A tryptophan, the only one in the site, sits near a stretch of helix rich in methionine and other nonpolar residues on this target, a nucleotidyltransferase from Bacteria candidate phyla.

Target sequence: MVKDKLRIKDILNSIHNIGVFLEGKYYEDLEGSMLLKSAVMAQLMIIGEAAKNVSEKTKEKYEDIEWKKASSMRDILIHEYFGVEWEIVWDTIKEDLPILEAKLQEIYEETSNDKD

Starting 75-residue minibinder: ENFFFPALGSNELITEEEMRELVRLVLMNLGEERIEAAYESIMDYFKKNKDLGDVTWGEFFQYLMEHYQDWLEEQ

Predicted complex (target, then binder):
Amino acid sequence: MVKDKLRIKDILNSIHNIGVFLEGKYYEDLEGSMLLKSAVMAQLMIIGEAAKNVSEKTKEKYEDIEWKKASSMRDILIHEYFGVEWEIVWDTIKEDLPILEAKLQEIYEETSNDKD
Amino acid sequence: ENFFFPALGSNELITEEEMRELVRLVLMNLGEERIEAAYESIMDYFKKNKDLGDVTWGEFFQYLMEHYQDWLEEQ
Repeated sequence: MVKDKLRIKDILNSIHNIGVFLEGKYYEDLEGSMLLKSAVMAQLMIIGEAAKNVSEKTKEKYEDIEWKKASSMRDILIHEYFGVEWEIVWDTIKEDLPILEAKLQEIYEETSNDKD
Repeated sequence: ENFFFPALGSNELITEEEMRELVRLVLMNLGEERIEAAYESIMDYFKKNKDLGDVTWGEFFQYLMEHYQDWLEEQ
């Protein structure tokens, strides 16, 4: 669907943006910057919301994507009552986002090759 | 519920320069003209509802995230 392709593009853009924000940086840079924390958190929430809004038809077609895990990022990050665990956020960015990005990039290119 | 505020230093004040920079980073895929329009809308809200010198990171972040889809969906 056209809307699902736009949602996938939003996810890919947000993953890319986080990479730009953190280029050349370490965990200590993230931990010490309210601006960086806020920017990263916002992009992760955008990823989660976009993943939540992908149609069930598309999720069934691409079952190897952990759609539920991606969409739950927003819900996990919103529960600030116990504090955001920034080490876990950092690990998610370094370990989980590249995998999600690679899988979504393949889908995005597949649907783009149909005619642009 | 504003459960997000304490972890982001919700009691720490954000400057106008930081507000502008955060909006640019969150909406960086829109282009400068649309980012500026979104920023003006956000500033209009805060000027009407609060002294800009009293806005915290948590308050600003919450407003931004409650409304960001409005700017993304204006395509």

All structures and binding effects described here came from computational prediction, with nothing measured at the bench.

The binder's N-terminal loop reached that tryptophan, W86. Its helix 1 lay along target N17, F21, L35 and A39, and its helix 3 covered target S38, M41, A42, M45 and I46. Each design applied several swaps to the parent, the best binder so far.

## Design 1

With F5Y, L22I, V26Y and Y68G, the modelled interaction got far weaker. No reliable pose emerged, so there were no new contacts to read. In the parent, L22 and V26 of helix 1 had covered target L35, S38, A39 and A42, while Y68 of helix 3 rested on target I46. Branching, added bulk or a helix-weakening glycine could each have hurt.

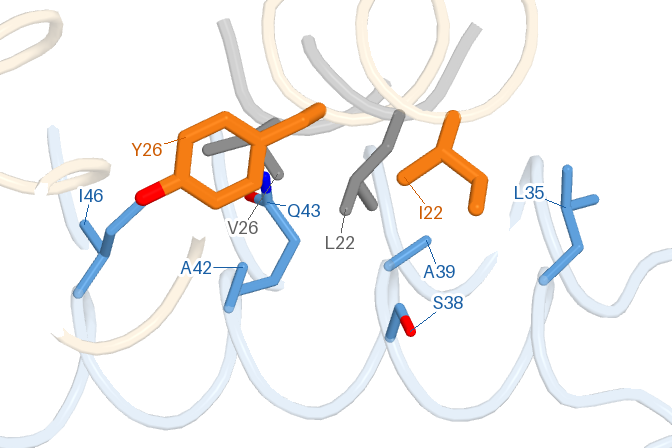
V26Y and L22I near target L35, A39, A42 and Q43, with old side chains gray, new ones orange and target residues blue. These views use one predicted model apiece and draw its polar contacts as dashes; a bond that most other predictions lack is treated as absent in the text.

## Design 2

G9L, E12V, E21I and L25Y brought a large predicted loss. The new loop residues made no lasting contact, while I21 and Y25 in helix 1 kept their predecessors' partners. Nearby, binder L22 left target A39, and binder N29 stopped packing on target N13 while gaining a hydrogen bond to target S14. The bulkier tyrosine may have nudged the helix.

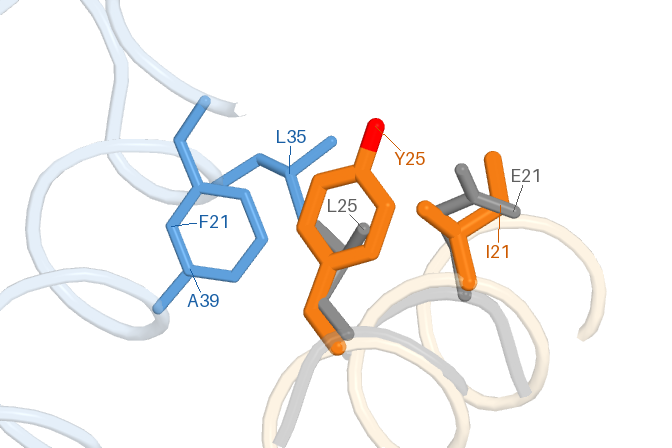
L25Y and E21I beside target F21, L35 and A39.

## Design 3

F4S, L8M, E12M and E21S ranked worse. In the loop, serine gave up the packing of F4 against target E80. M8 stayed on target W86 but traded M34 and K37 for S38 and M41. Binder M12 settled on target M34, and S21 still touched target L35. The lost ring is one possible cause.

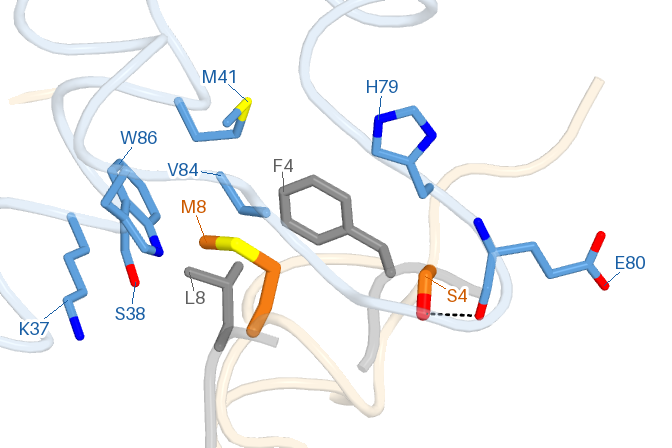
L8M and F4S with target K37, S38, M41, E80 and W86.

## Design 4

The predicted effect of F4N, M28Q and F61H was negative. Binder N4 no longer reached target E80. Q28 in helix 1 and H61 in helix 3 hydrogen-bonded to target N17 and S38, respectively, but let go of target F21 and M45. Binder L25 also lost its backbone hydrogen bond to target Q43. The new polar contacts apparently did not repay these losses.

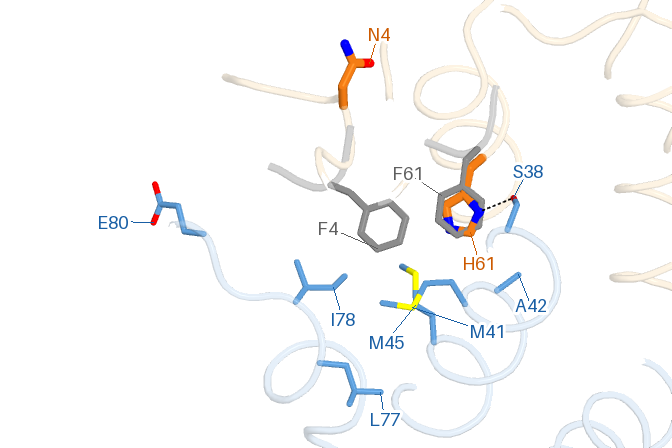
F61H and F4N with target S38, M41, A42, M45 and E80.

## Design 5

F4Y, L25I, V26A and W57R were predicted to diminish binding sharply. The complex had no dependable pose. W57 in helix 3 had covered target M34, L35 and S38, a largely nonpolar patch that seems ill suited to arginine. Reshaping L25 and shrinking V26 in helix 1 may also have loosened the fit around target A39 and A42.

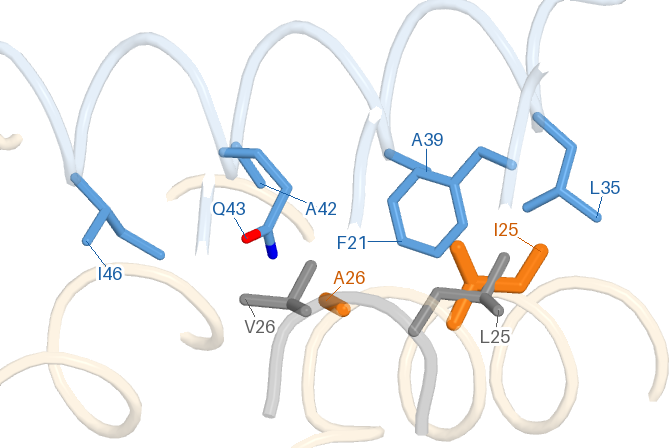
L25I and V26A beside target F21, L35, A39 and A42.

## Design 6

F4K, M28S and M65F ranked far worse. Binder K4 lost target E80 despite their opposite charges. S28 hydrogen-bonded to target N17 but no longer packed there or on target F21, and binder N29 lost its own bond to N17. In helix 3, F65 kept target M45 but left A42, perhaps because a rigid ring fits less easily than methionine.

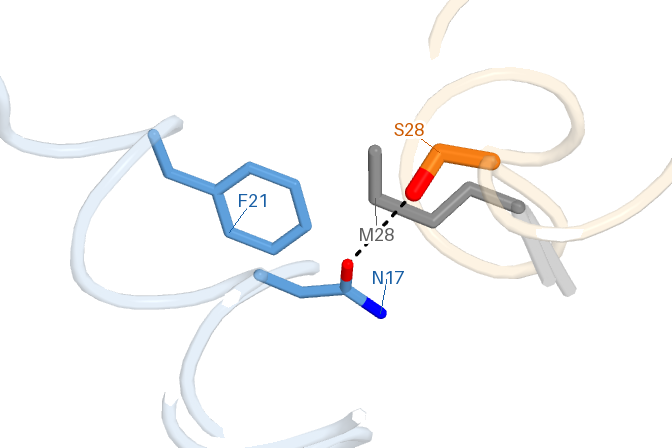
M28S beside target N17 and F21.

## Design 7

E21Y, M65I and Y68W made the modelled interaction much weaker. Binder Y21 still lay on target L35, and W68 reached target E49 as well as I46. I65 kept target M45 but lost A42, as phenylalanine had. That shared loss hints that methionine fits best here, though the contacts hardly explain so large a drop.

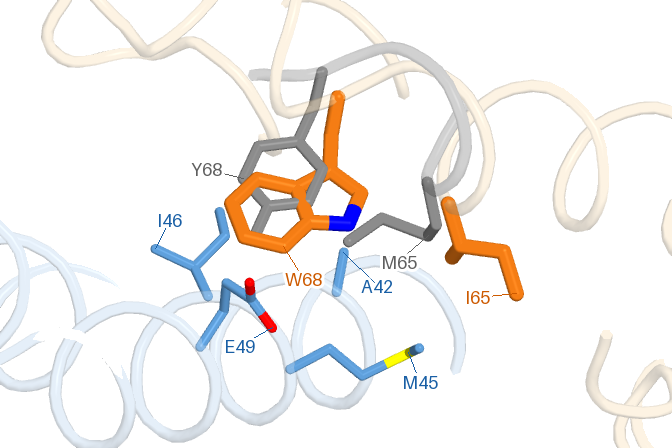
Y68W and M65I with target A42, M45, I46 and E49.

## Design 8

A7R, L8Y, M28I and Q69F were predicted to boost binding, and this design became the parent. Binder Y8 kept target M34 and W86, exchanged K37 for S38 and M41, and hydrogen-bonded to both the side chain and backbone of S38. Tyrosine plausibly suits this spot because its ring packs while its hydroxyl finds a polar partner.

Binder R7 moved from target G83 and V84 onto Y81 and F82. In helix 3, F69 packed against target E49, which glutamine had only grazed, while I28 kept target N17 but lost F21. No swap could be credited alone.

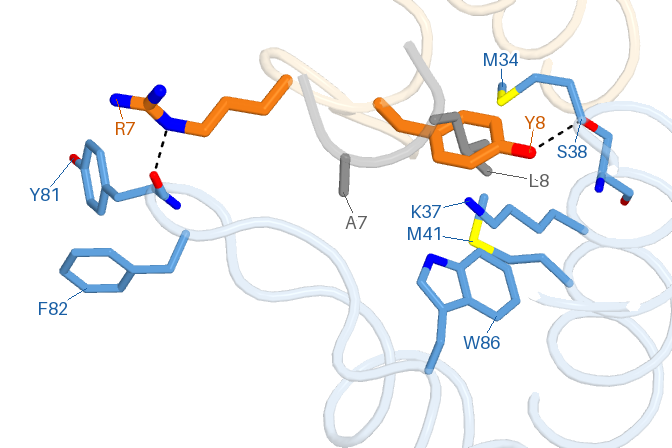
L8Y and A7R with target M34, S38, M41, Y81, F82 and W86.

## Design 9

F3Q, Y8W, V26I and N29V produced a large predicted loss. In the loop, Q3 abandoned target M45, and W8 still packed on target M34 and W86 but lost M41 and the hydrogen bonds to S38. In helix 1, V29 could not replace asparagine's bond to target N17, and I26 lost the backbone bond to target Q43. Ring size alone seemed no substitute for well-placed polar groups.

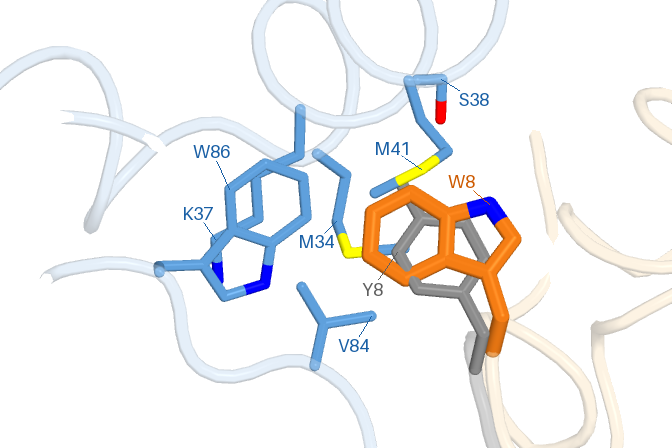
Y8W among target M34, K37, S38, M41 and W86.

## Design 10

L30D, H67G and L72R gave a predicted gain, and all were carried into the new parent. At the end of helix 3, R72 formed a salt bridge with target D10, where leucine had made no lasting contact. Binder F69 spread onto target M45 and I46, although V26 lost its backbone bond to target Q43. Positions 30 and 67 stayed off the target. The charge pair is a tempting explanation, but an indirect shift in helix 3 could also have helped.

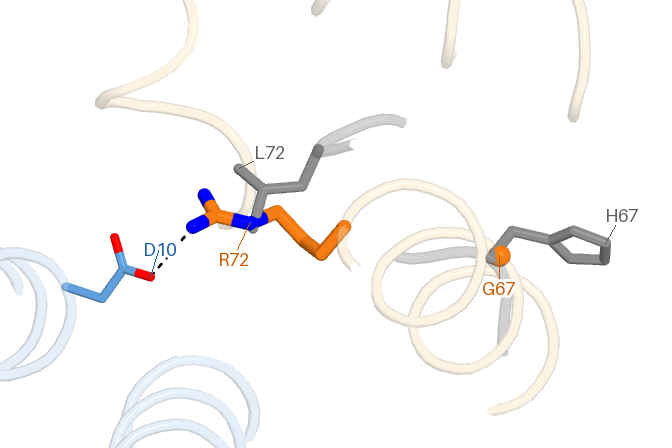
L72R and H67G, shown with target D10.

## Design 11

E12S, F61Y, Y68T and F69Y ranked worse. The shorter S12 and T68 lost target M34 and I46, respectively. Binder Y61 hydrogen-bonded to the backbone of target A42 but left M45, Y69 kept only target E49, and binder M65 also slipped off M45. Helix 3 had thus uncovered a nonpolar patch, which probably outweighed the new bond.

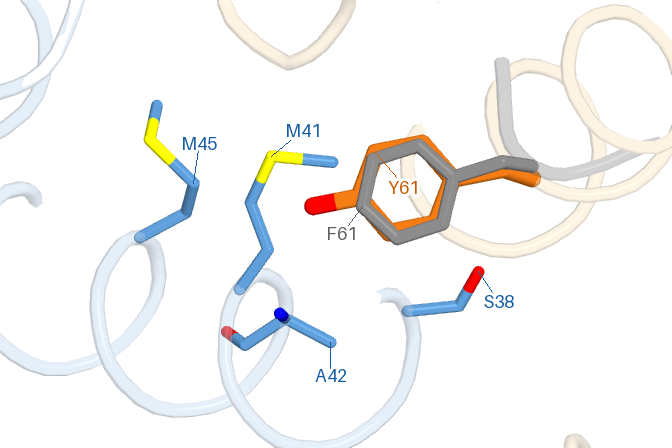
F61Y beside target S38, M41, A42 and M45.

## Design 12

The modelled interaction got weaker with R7A, Y8M and Y68W. In the current parent, R7 hydrogen-bonded to the backbone of target E80 and Y81, which alanine's side chain cannot do. M8 kept target M34, S38 and M41 but lost K37, W86 and tyrosine's hydrogen bonds. Binder W68 simply stayed on target I46, so the loop changes looked the likelier cause.

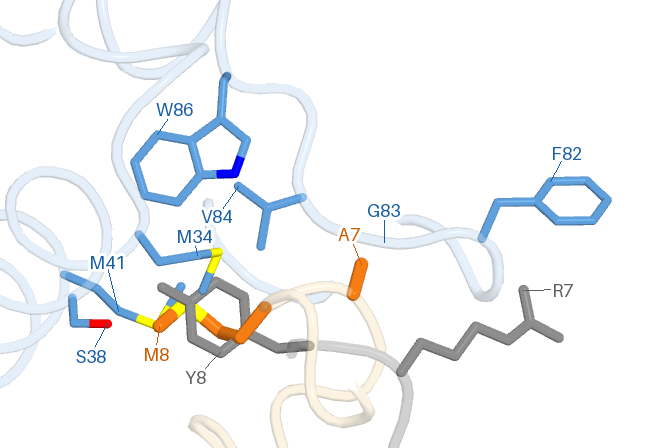
Y8M and R7A with target M34, S38, M41, V84 and W86.

## Design 13

E1Q, R7A, F69I and R72L left predicted binding about the same, and the parent stayed. Binder Q1 lost salt bridges to target K52 and R74 but escaped the like charge of target E49. A7 again lost arginine's hydrogen bonds. I69 kept target I46 and E49 but not M45, while L72 traded the bridge to target D10 for packing on I46. Neither arginine appeared essential, which pointed toward position 8 in design 12.

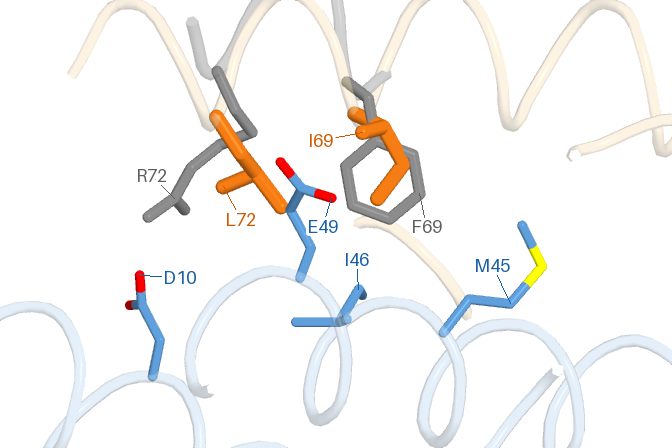
F69I and R72L with target D10, M45, I46 and E49.

## Design 14

E1Q, F5Y, R7Q and R72K ranked about level with the parent and were not kept. Binder K72 preserved the salt bridge to target D10, while Q1 and Q7 made no lasting contacts. F5 in the loop had nestled among target M41, M45, L77 and I78, but tyrosine only brushed I78, and binder Y8 left target W86. The contacts do not explain why these losses cost so little.

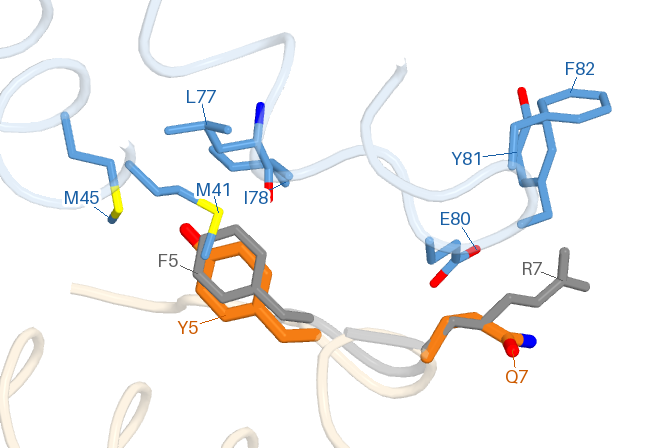
F5Y and R7Q with target M41, M45, L77, I78, E80 and Y81.

## Design 15

The predicted effect of E1D, F4W and F61V was roughly neutral, leaving the parent in place. The shorter D1 lost the salt bridges to target K52 and R74. V61 only skimmed target S38, giving up phenylalanine's broad packing. Meanwhile, binder W4 landed on target M45 and binder M65 gained target I46, which may have compensated.

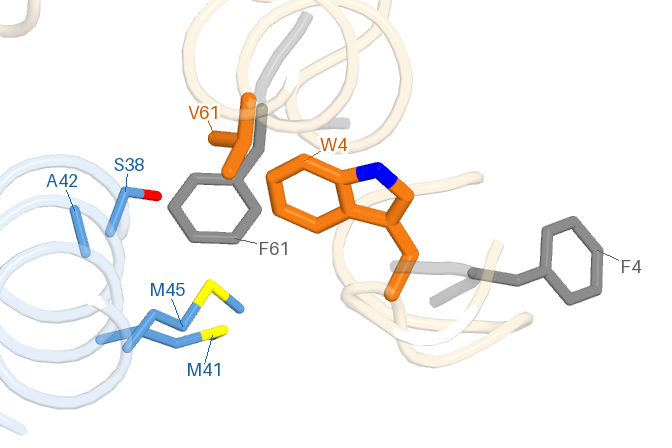
F61V and F4W with target S38, M41, A42 and M45.

## Design 16

F5L, L25S and V26F ranked far worse. Binder S25 kept target F21 but lost L35, A39 and the backbone bond to Q43, while the larger F26 still packed only on target A42. In the loop, L5 lost target M41 and L77, and Y8 left target K37 and W86. Since changing position 5 had been tolerated in design 14, the helix 1 swaps were the stronger suspects.

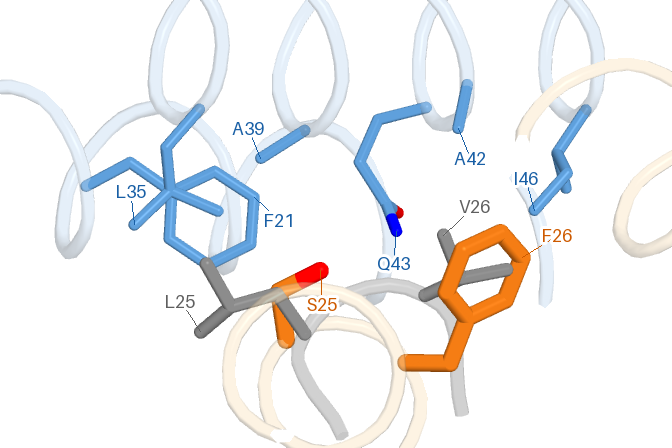
L25S and V26F beside target F21, L35, A39, A42 and Q43.

## Design 17

E21Q, F61L and F69Y were predicted to diminish binding. Binder Q21 stayed on target L35, but L61 retained only target M41. Y69 hydrogen-bonded to the backbone of target M45 while losing its packing on M45 and I46. As in design 11, nonpolar cover was lost, and no new packing arrived to replace it as it had in design 15.

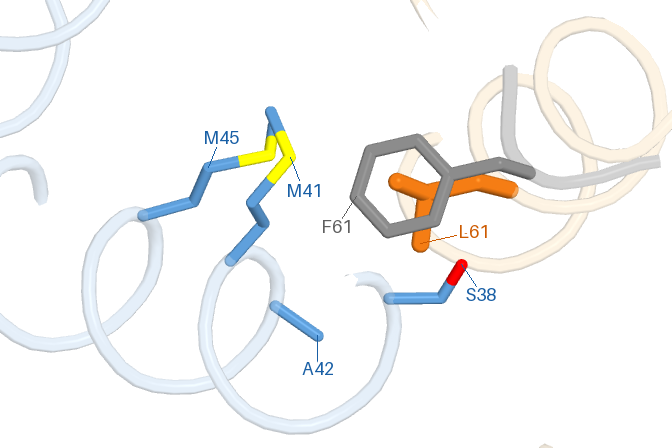
F61L beside target S38, M41, A42 and M45.

## The overall best

Design 10 was the best, ranking far better than the start, with a confidently predicted interface. It carried A7R, L8Y, M28I, L30D, H67G, Q69F and L72R.

Final sequence: ENFFFPRYGSNELITEEEMRELVRLVLINDGEERIEAAYESIMDYFKKNKDLGDVTWGEFFQYLMEGYFDWREEQ

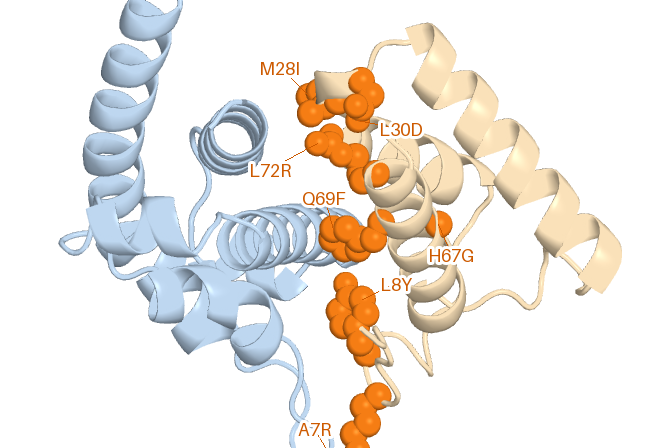
The whole final complex, with the target pale blue, the binder pale orange and side chains that differ from the start as orange spheres.

## What the target wants

The predictions favor a nonpolar core with a few well-placed hydrogen bonds, though the grouped swaps make each preference an inference. At binder position 8, they favor tyrosine, which packs among target M34, M41 and W86 while bonding to S38. In helix 1, they favor the modest aliphatic side chains of L22, L25 and V26 over target L35, A39 and A42, with N29 bonding to target N17. Every design that altered 25 or 26 ranked far worse.

In helix 3, they favor large hydrophobic residues: W57 over target M34 and L35, and F61, flexible M65, Y68 and F69 across target A42, M45 and I46. The charged contacts of binder E1, R7 and R72 looked more negotiable. The changes to avoid are resizing the helix 1 core, removing the hydroxyl at position 8, and uncovering target M45 without replacement packing, even in exchange for a hydrogen bond.